# Design review: a minibinder for a YdhG-like protein

The target was a YdhG-like domain-containing protein from *Persicitalea jodogahamensis*; the sequence used may represent a single domain.

Target sequence: MSPDPIKTQAEHPDKYLAELPEDRRVAMEKLRDVLRKNLPAGFIETMNYGMIGYVVPHLLYPPGYHCDPEQPLPFINIASQKNWIAVYHMGLYADEKLIEWFKAEFPKYSRNKLDMGKSCIRFKKTNEIPYELIGDLAGRMSAEEWIAVYEKNLKR

Starting binder, 67 residues: MGKVATEAMELVVRMLNEGKDLEEIVKEAKRFLEENGVKPEDYEEILDVLFLFDGRLFSLLYDKLSR

Modelled complex:
Amino acid sequence: MSPDPIKTQAEHPDKYLAELPEDRRVAMEKLRDVLRKNLPAGFIETMNYGMIGYVVPHLLYPPGYHCDPEQPLPFINIASQKNWIAVYHMGLYADEKLIEWFKAEFPKYSRNKLDMGKSCIRFKKTNEIPYELIGDLAGRMSAEEWIAVYEKNLKR
Amino acid sequence: MGKVATEAMELVVRMLNEGKDLEEIVKEAKRFLEENGVKPEDYEEILDVLFLFDGRLFSLLYDKLSR
């Protein structure tokens, strides 16, 4: 008998969002909308690791996530965290040209200093999120391109 | 990444290579950060790297820091 049958997430993004304070929920809903509108084909929305996730399904990438192969390959996650709204974008870490483009574009959309780590963009002010830029970012890497970059730069 | 965060990640990697349980790894990483005076607002550096490395450890550590 295989280990546990395929585990399914019980939580949905709608429930996650419904439990947020209004200002956080509104901002997260707008992020969800721009991601849905701009992500190339091949990504699906789910809940993973306590966040709303945008992933490459196992149908398209059977190996899945290297540390947790039963989970599909993550690409972008969004979350309302204690001190900020976070956008985690693994492609920004894994693709030098993409992060250079994003850093160059950010000042065109925001007077705030870009607050990011290796892959996490942080927004402390929920009314100052540059949704158009986040949408443009989401559209700049296809699922096929992400898989190639992931295998080259992150999988090992 | 700061020196303490780098050392915390080295501890995490060492414990993973030793086959330690994920909960134990997160507990020791959190303890290490606290003992070295890392404030909760500064944990984001290691959480960000941890998500790139292992989302399971990220989720467990984030939960412990949120309590």

The target's site combined a largely hydrophobic patch (M51, Y88, M90 and Y93) with surrounding loops that carried Y49, Y65 to D68, and G117 to S119. The starting binder met it with its third and fourth helices and the loop between them. All structures and binding outcomes described here came from computational prediction, not from experiment.

## 1. V26A

V26A left predicted affinity essentially unchanged, and the starting design remained the current lead. Binder position 26 lay in the second helix, where neither valine nor alanine made a consistent contact with the target. Trimming this side chain seemed to matter little to the interface.

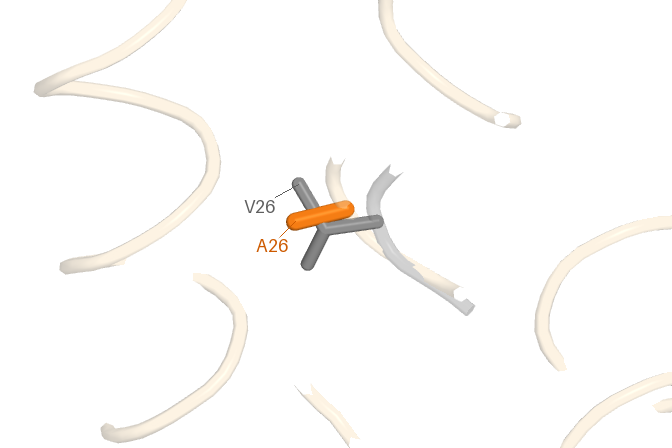
V26A is shown with no target residue near enough to draw; close-ups colour the old side chain gray, the new one orange and target residues blue. In every panel, a dashed line is a polar contact in that particular model; the description keeps to bonds found in a majority of the models.

## 2. L52T

With L52T, predicted binding was weaker. The binder's leucine, in the third helix, had rested against target M90, Y93, K118 and S119, whereas the threonine variant could not be placed reliably. Threonine brings a hydroxyl group, which was probably a poor match for the nonpolar surfaces of the target's methionine and tyrosine. The substitution was dropped.

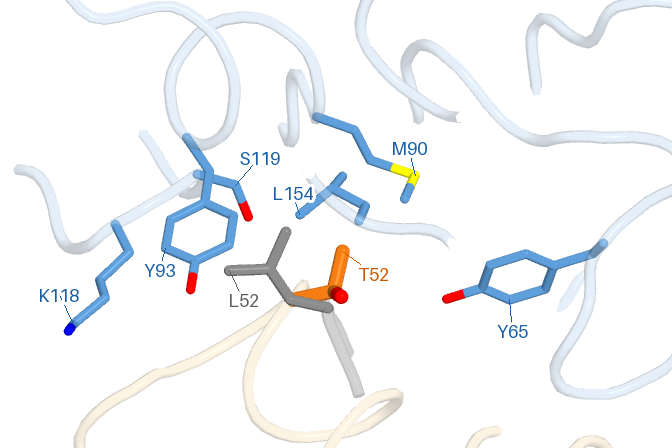
L52T is shown with target Y65, M90, Y93, K118, S119 and L154.

## 3. F51D+D54H

F51D+D54H ranked worse than the current lead and was discarded. Binder F51, in the third helix, had sat among target Y49, M51, N77, Y88 and M90, with its backbone hydrogen-bonded to target Y65. Binder D54, in the connecting loop, had touched target C67. The variant had no dependable binding mode. Replacing an aromatic ring with a charge in such hydrophobic surroundings was plausibly costly, but the histidine could also have contributed.

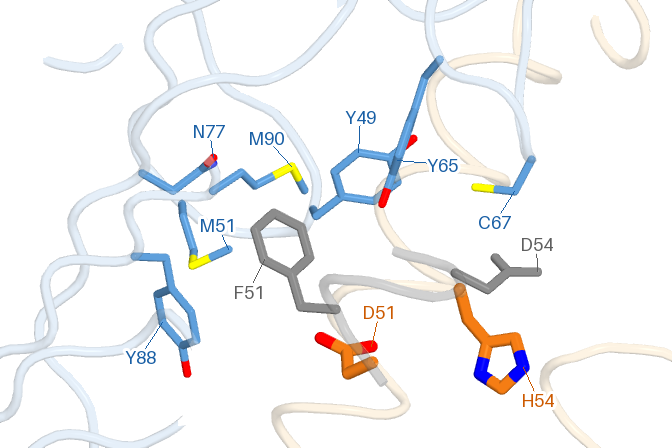
F51D+D54H is overlaid on the earlier pose, with target Y49, M51, Y65, C67, N77, Y88 and M90.

## 4. L52H

Predicted affinity decreased with L52H, so the starting design stayed in place. Leucine's contacts with target M90, Y93, K118 and S119 gave way to an uncertain placement of the binder. Histidine differs from threonine in size and shape, but both carry polar atoms that are costly to bury without a hydrogen-bonding partner. Together they suggested that binder position 52 preferred a nonpolar residue.

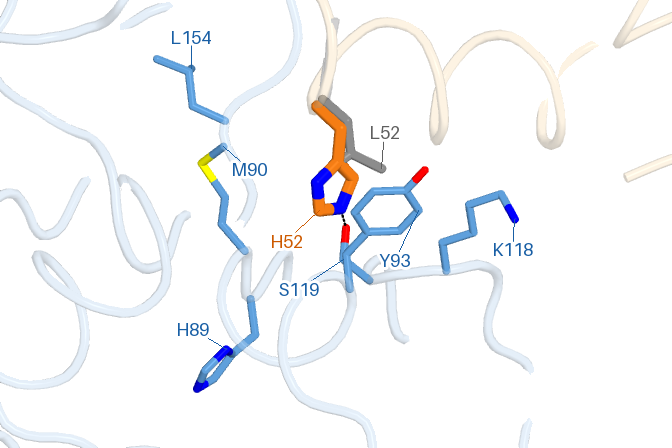
L52H is shown with target H89, M90, Y93, K118, S119 and L154.

## 5. G55I

G55I produced a large increase in predicted affinity and became the current lead. At the start of the binder's fourth helix, glycine had offered only a backbone hydrogen bond to target Y65. Isoleucine kept that bond and added side-chain contacts with target Y49, Y65, P74 and M90. The likely explanation was that it filled a hydrophobic space that glycine had left empty.

Nearby contacts also shifted. Binder F51 reached target S119. Binder D48 exchanged its earlier hydrogen bonds with target S119 and C120 for one from its own backbone to S119, plus a salt bridge with target R122.

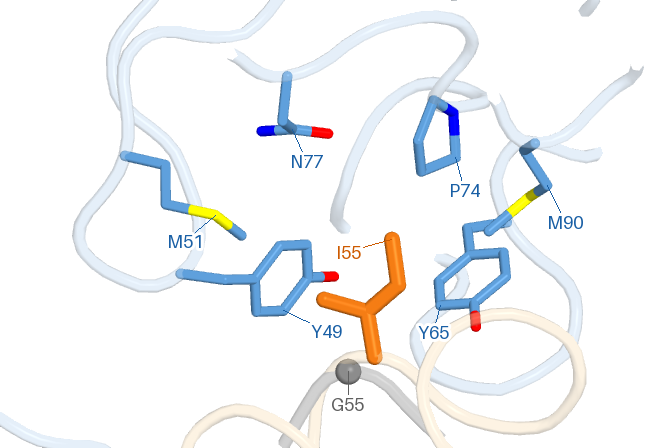
G55I is shown with target Y49, M51, Y65, P74, N77 and M90.

## 6. F53S+L60F

F53S+L60F ranked far worse and was not kept. Binder F53, in the third helix, had only grazed target Y65, H66, C67 and R156, while binder L60, in the fourth, had brushed target I6. The variant yielded no credible docked arrangement. Such light contacts did not explain so large a drop. Either substitution might have disturbed the binder's own packing, and their effects could not be separated.

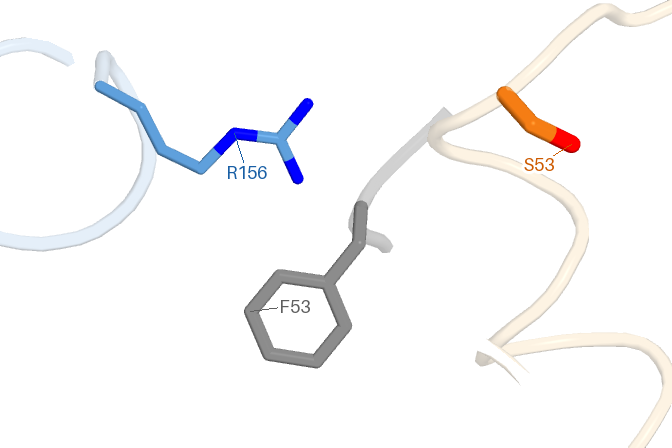
The F53S substitution is overlaid on the earlier pose, with target R156.

## 7. L52P

Predicted binding was stronger with L52P, which joined G55I in the current lead. Leucine had lain against target M90, Y93, K118 and S119; proline made only light contact with target M90, S119 and L154. Elsewhere, binder D48 regained a hydrogen bond to target S119, and binder V49 lost contact with target K118. Binder Y62 moved its hydrogen bond from target Q81 to the backbone of target K82.

Proline's thinner contacts did not account for the gain. Unlike threonine and histidine, it added no polar side-chain atoms, and its rigid ring may have favoured a useful backbone shape near the end of the third helix.

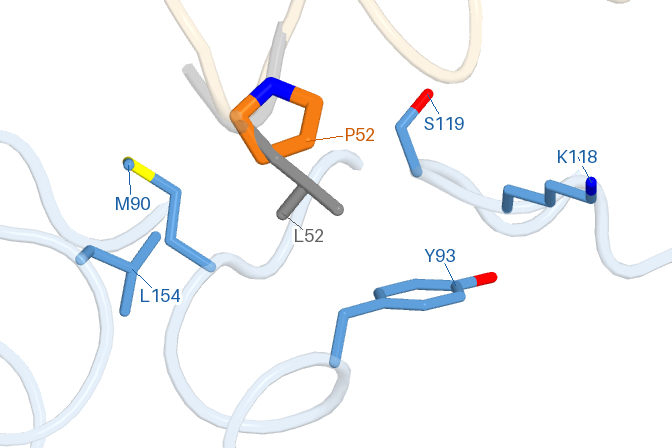
L52P is shown with target M90, Y93, K118, S119 and L154.

## 8. R56A

R56A sharply lowered predicted affinity and was rejected. From the fourth helix, the binder's arginine had lain along target Y49, C67 and D68 and hydrogen-bonded to the backbone of C67. With alanine, the binder's position became uncertain. A methyl group has neither arginine's reach nor its hydrogen-bond donors, so the variant probably lost a hold on this target loop. A positive charge beside target D68 may also have been helpful.

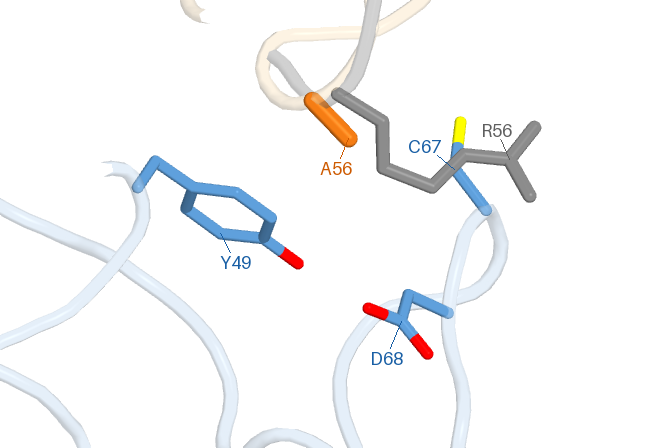
R56A is overlaid on the earlier pose, with target Y49, C67 and D68.

## 9. F58L

For F58L, predicted binding was much weaker, and the current lead was unchanged. Binder F58, in the fourth helix, had pressed against target M51 and Y88; the leucine variant had no reliable fit. Hydrophobicity alone was evidently insufficient. A broad, flat ring pairs well with methionine and tyrosine side chains, and the smaller, branched leucine probably could not cover the same surface.

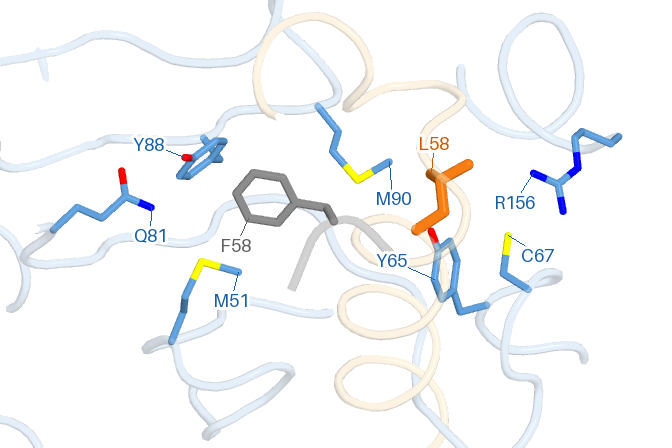
F58L is overlaid on the earlier pose, with target residues including M51, Y88 and M90.

## 10. D54L

D54L ranked far below the current lead and was set aside. The binder's aspartate had touched only target C67, yet the leucine variant could not be docked with any certainty. That contact alone did not explain the loss. Aspartate just ahead of a helix often caps it by accepting backbone hydrogen bonds, so D54 may have organised the turn into the fourth helix in a way leucine could not.

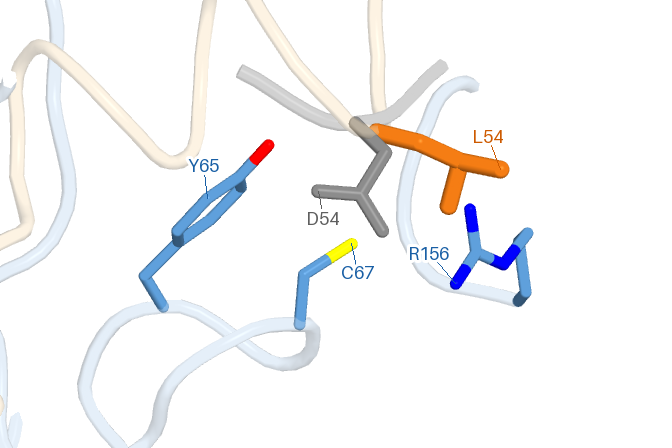
D54L is overlaid on the earlier pose, with target Y65, C67 and R156.

## 11. L47W+D54E

Predicted affinity fell steeply with L47W+D54E, and neither substitution was retained. Binder L47, in the third helix, had skimmed target S119, and binder D54 had contacted target C67. No trustworthy complex emerged for the variant. Glutamate preserved the charge but lengthened the side chain, which could have spoiled the proposed helix cap. The bulky tryptophan could equally have crowded its neighbours, so neither could be singled out.

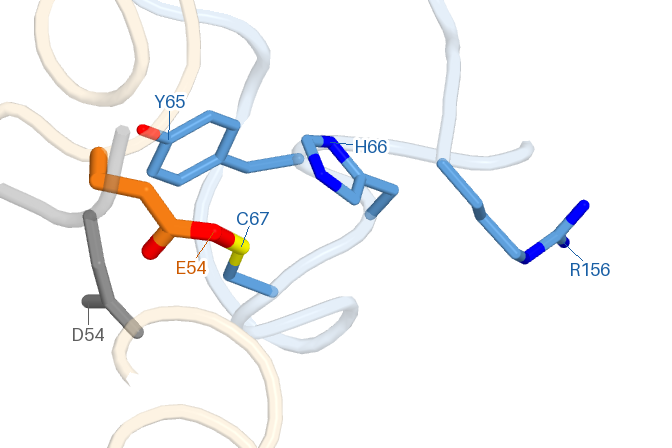
The D54E substitution is shown with target Y65, H66, C67 and R156.

## 12. D63K+S66N

D63K+S66N raised predicted affinity, and both substitutions entered the current lead alongside G55I and L52P. Both lay toward the end of the binder's fourth helix, where neither original residue had a persistent target contact. Binder K63 still had none, and binder N66 only brushed target K82.

Binder P52 now settled against target Y93, and binder Y62 returned its hydrogen bond from target K82 to target Q81. Binder F51 lost contact with target S119, as did binder I55 with target P74. These mixed changes gave no clear explanation. An indirect effect on charge balance or helix placement was possible, but could not be assigned to either substitution.

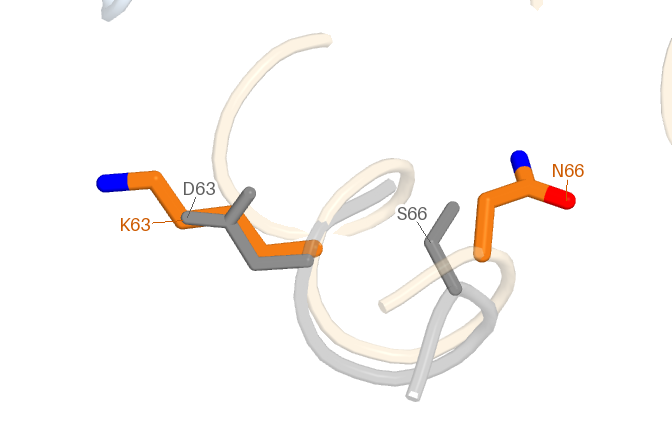
D63K+S66N is shown with no target residue near enough to draw.

## 13. V49E+Y62M

With V49E+Y62M, predicted affinity was lower, and the pair was dropped. In the third helix, binder V49 had lightly touched target Y93. Glutamate instead lay against target K118, hydrogen-bonded to its backbone and formed salt bridges with target K118 and R122. In the fourth helix, methionine kept binder Y62's contact with target Q81 but lost the hydrogen bond.

Binder E44 gained bonds to the backbone of target K82 and N83, while binder D48 lost its contact with target G117 and backbone-mediated bonds with target K118 and S119. The losses at binder positions 48 or 62 may have outweighed the new charge pairs.

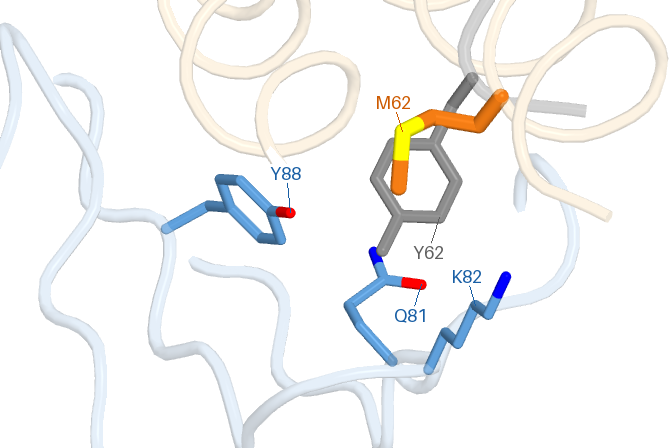
The Y62M substitution is shown with target Q81, K82 and Y88.

## 14. S59L+N66D

S59L+N66D greatly weakened predicted binding and was not carried forward. Binder S59, in the fourth helix, had nestled against target Y49 and hydrogen-bonded to its backbone; binder N66 had only a glancing contact with target K82. The variant's placement was unresolved. Leucine removed a hydroxyl and added bulk close to the target backbone, a plausible cause, although the added negative charge could not be excluded.

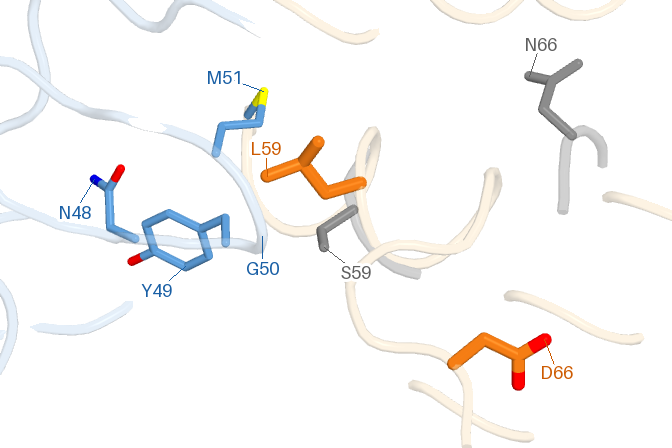
S59L+N66D is overlaid on the earlier pose, with target N48, Y49, G50 and M51.

## 15. V49E+F53V

V49E+F53V ranked worse, leaving the current lead intact. Binder E49 again traded valine's light contact with target Y93 for contact with target K118 and a bond to its backbone. Binder F53 had leaned on target R156 and made a backbone hydrogen bond to it, whereas valine only skimmed target Y65 and C67.

Binder E44 gained bonds to target K82 and N83, and binder E45 reached target W84, but binder D48 suffered the same losses as in variant 13. Either that disruption or the removal of a ring beside the target's arginine could have been responsible.

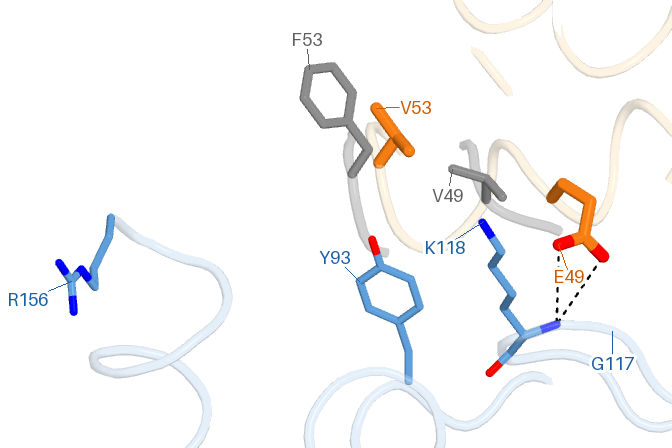
V49E+F53V is shown with target Y93, G117, K118 and R156.

## 16. L47I+V49E

Predicted binding weakened with L47I+V49E, and this pair was also discarded. At binder position 47, neither leucine nor isoleucine had a stable target contact. Binder E49 replaced valine's touch on target Y93 with a salt bridge to target K118. Once more, binder E44 gained bonds to target K82 and N83 while binder D48 loosened its hold on target G117, K118 and S119. The recurring pattern pointed toward the shared glutamate without proving it responsible.

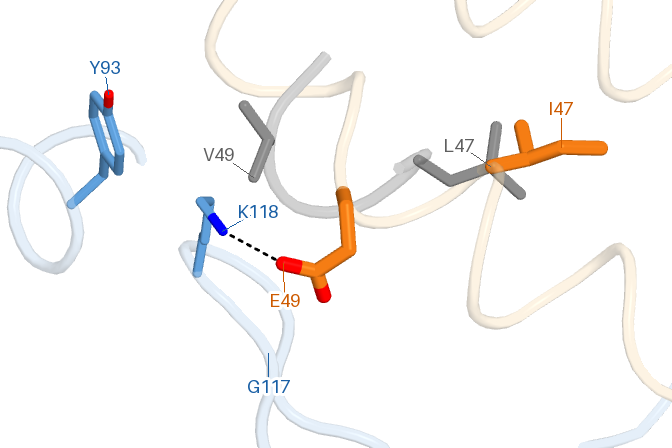
L47I+V49E is shown with target Y93, G117 and K118.

## 17. I55F

I55F caused a large decrease in predicted affinity, so isoleucine was retained. Binder I55 had fitted against target Y49 and Y65, with a backbone hydrogen bond to Y65. The phenylalanine variant had no convincing bound position. Taken with G55I, this suggested a hydrophobic space of limited size: glycine left it empty, isoleucine suited it, and a rigid aromatic ring was too large or the wrong shape.

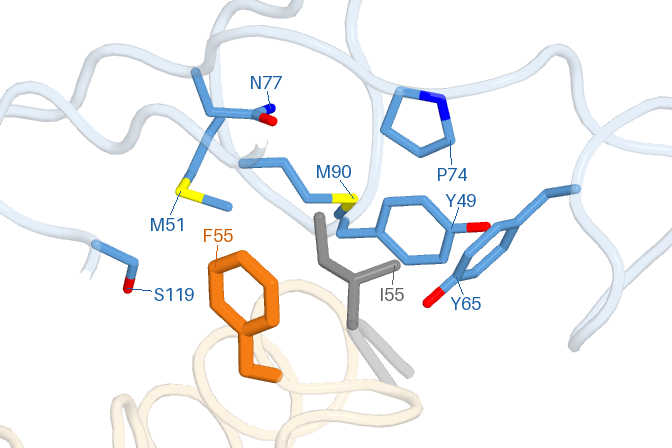
I55F is overlaid on the earlier pose, with target Y49, M51, Y65, P74, N77, M90 and S119.

## 18. V49E

On its own, V49E lowered predicted affinity and was not adopted. The binder's glutamate gave up valine's slight contact with target Y93 to lie against target K118 and form a salt bridge with it. Binder E44 gained bonds to the backbone of target K82 and N83. Binder D48 again lost its contact with target G117 and backbone-mediated bonds with target K118 and S119.

V49E was therefore sufficient for the pattern seen in variants 13, 15 and 16, leaving the effects of its partner substitutions uncertain. The new carboxylate probably competed with binder D48 for the same target loop, at a cost the salt bridge did not repay.

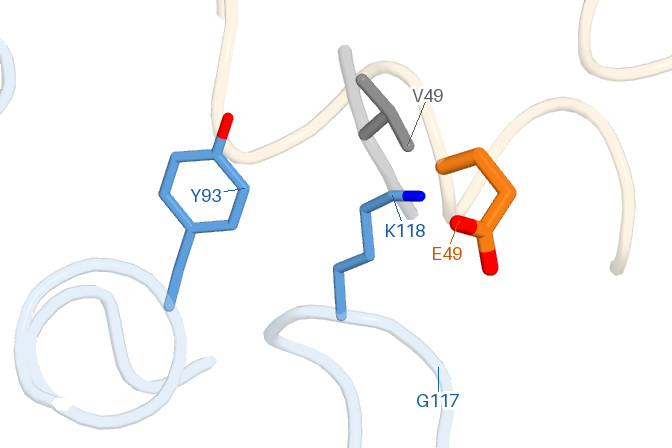
V49E is shown with target Y93, G117 and K118.

## The final design and what the target favoured

The best design overall was variant 12, carrying L52P+G55I+D63K+S66N. It ranked far better than the starting binder, and its interface was predicted with confidence.

Final binder sequence: MGKVATEAMELVVRMLNEGKDLEEIVKEAKRFLEENGVKPEDYEEILDVLFPFDIRLFSLLYKKLNR

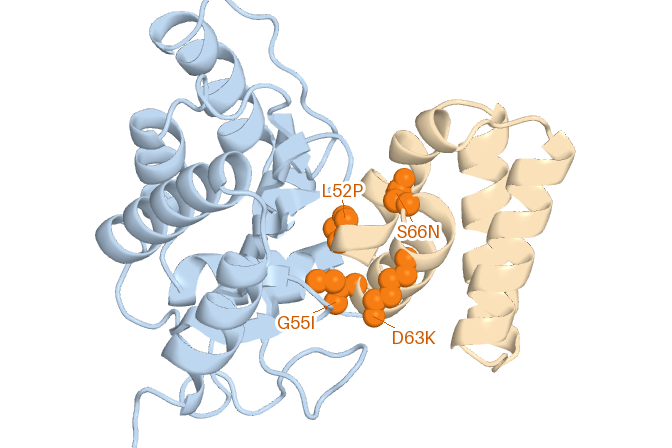
The whole final complex is shown with the target in pale blue, the binder in pale orange and the side chains that differ from the start as orange spheres.

The predictions favoured a closely fitted hydrophobic centre. Binder position 55 gave the largest gain with isoleucine against target Y49 and Y65. Position 58 needed phenylalanine rather than leucine against target M51 and Y88, and position 52 preferred nonpolar residues, with proline ranking best beside target Y93. Binder F51 covered target N77, Y88 and M90, although it was never substituted alone.

Around that centre, the predictions favoured polar side chains that gripped target loops: binder D48 at target K118 to C120, and binder R56 at target C67 and D68. Aspartate was preferred at binder position 54, possibly to shape the turn. Binder F53, S59 and Y62, facing target R156, Y49 and Q81 respectively, appeared worth keeping, though the evidence came only from paired substitutions. Binder K63 and N66 likewise had support only as a pair.

The predictions argued against polar residues at binder position 52, glycine or phenylalanine at 55, leucine at 54 or 58, and alanine at 56. They also disfavoured glutamate at 49, where an attractive-looking salt bridge came at the expense of binder D48's hydrogen bonds.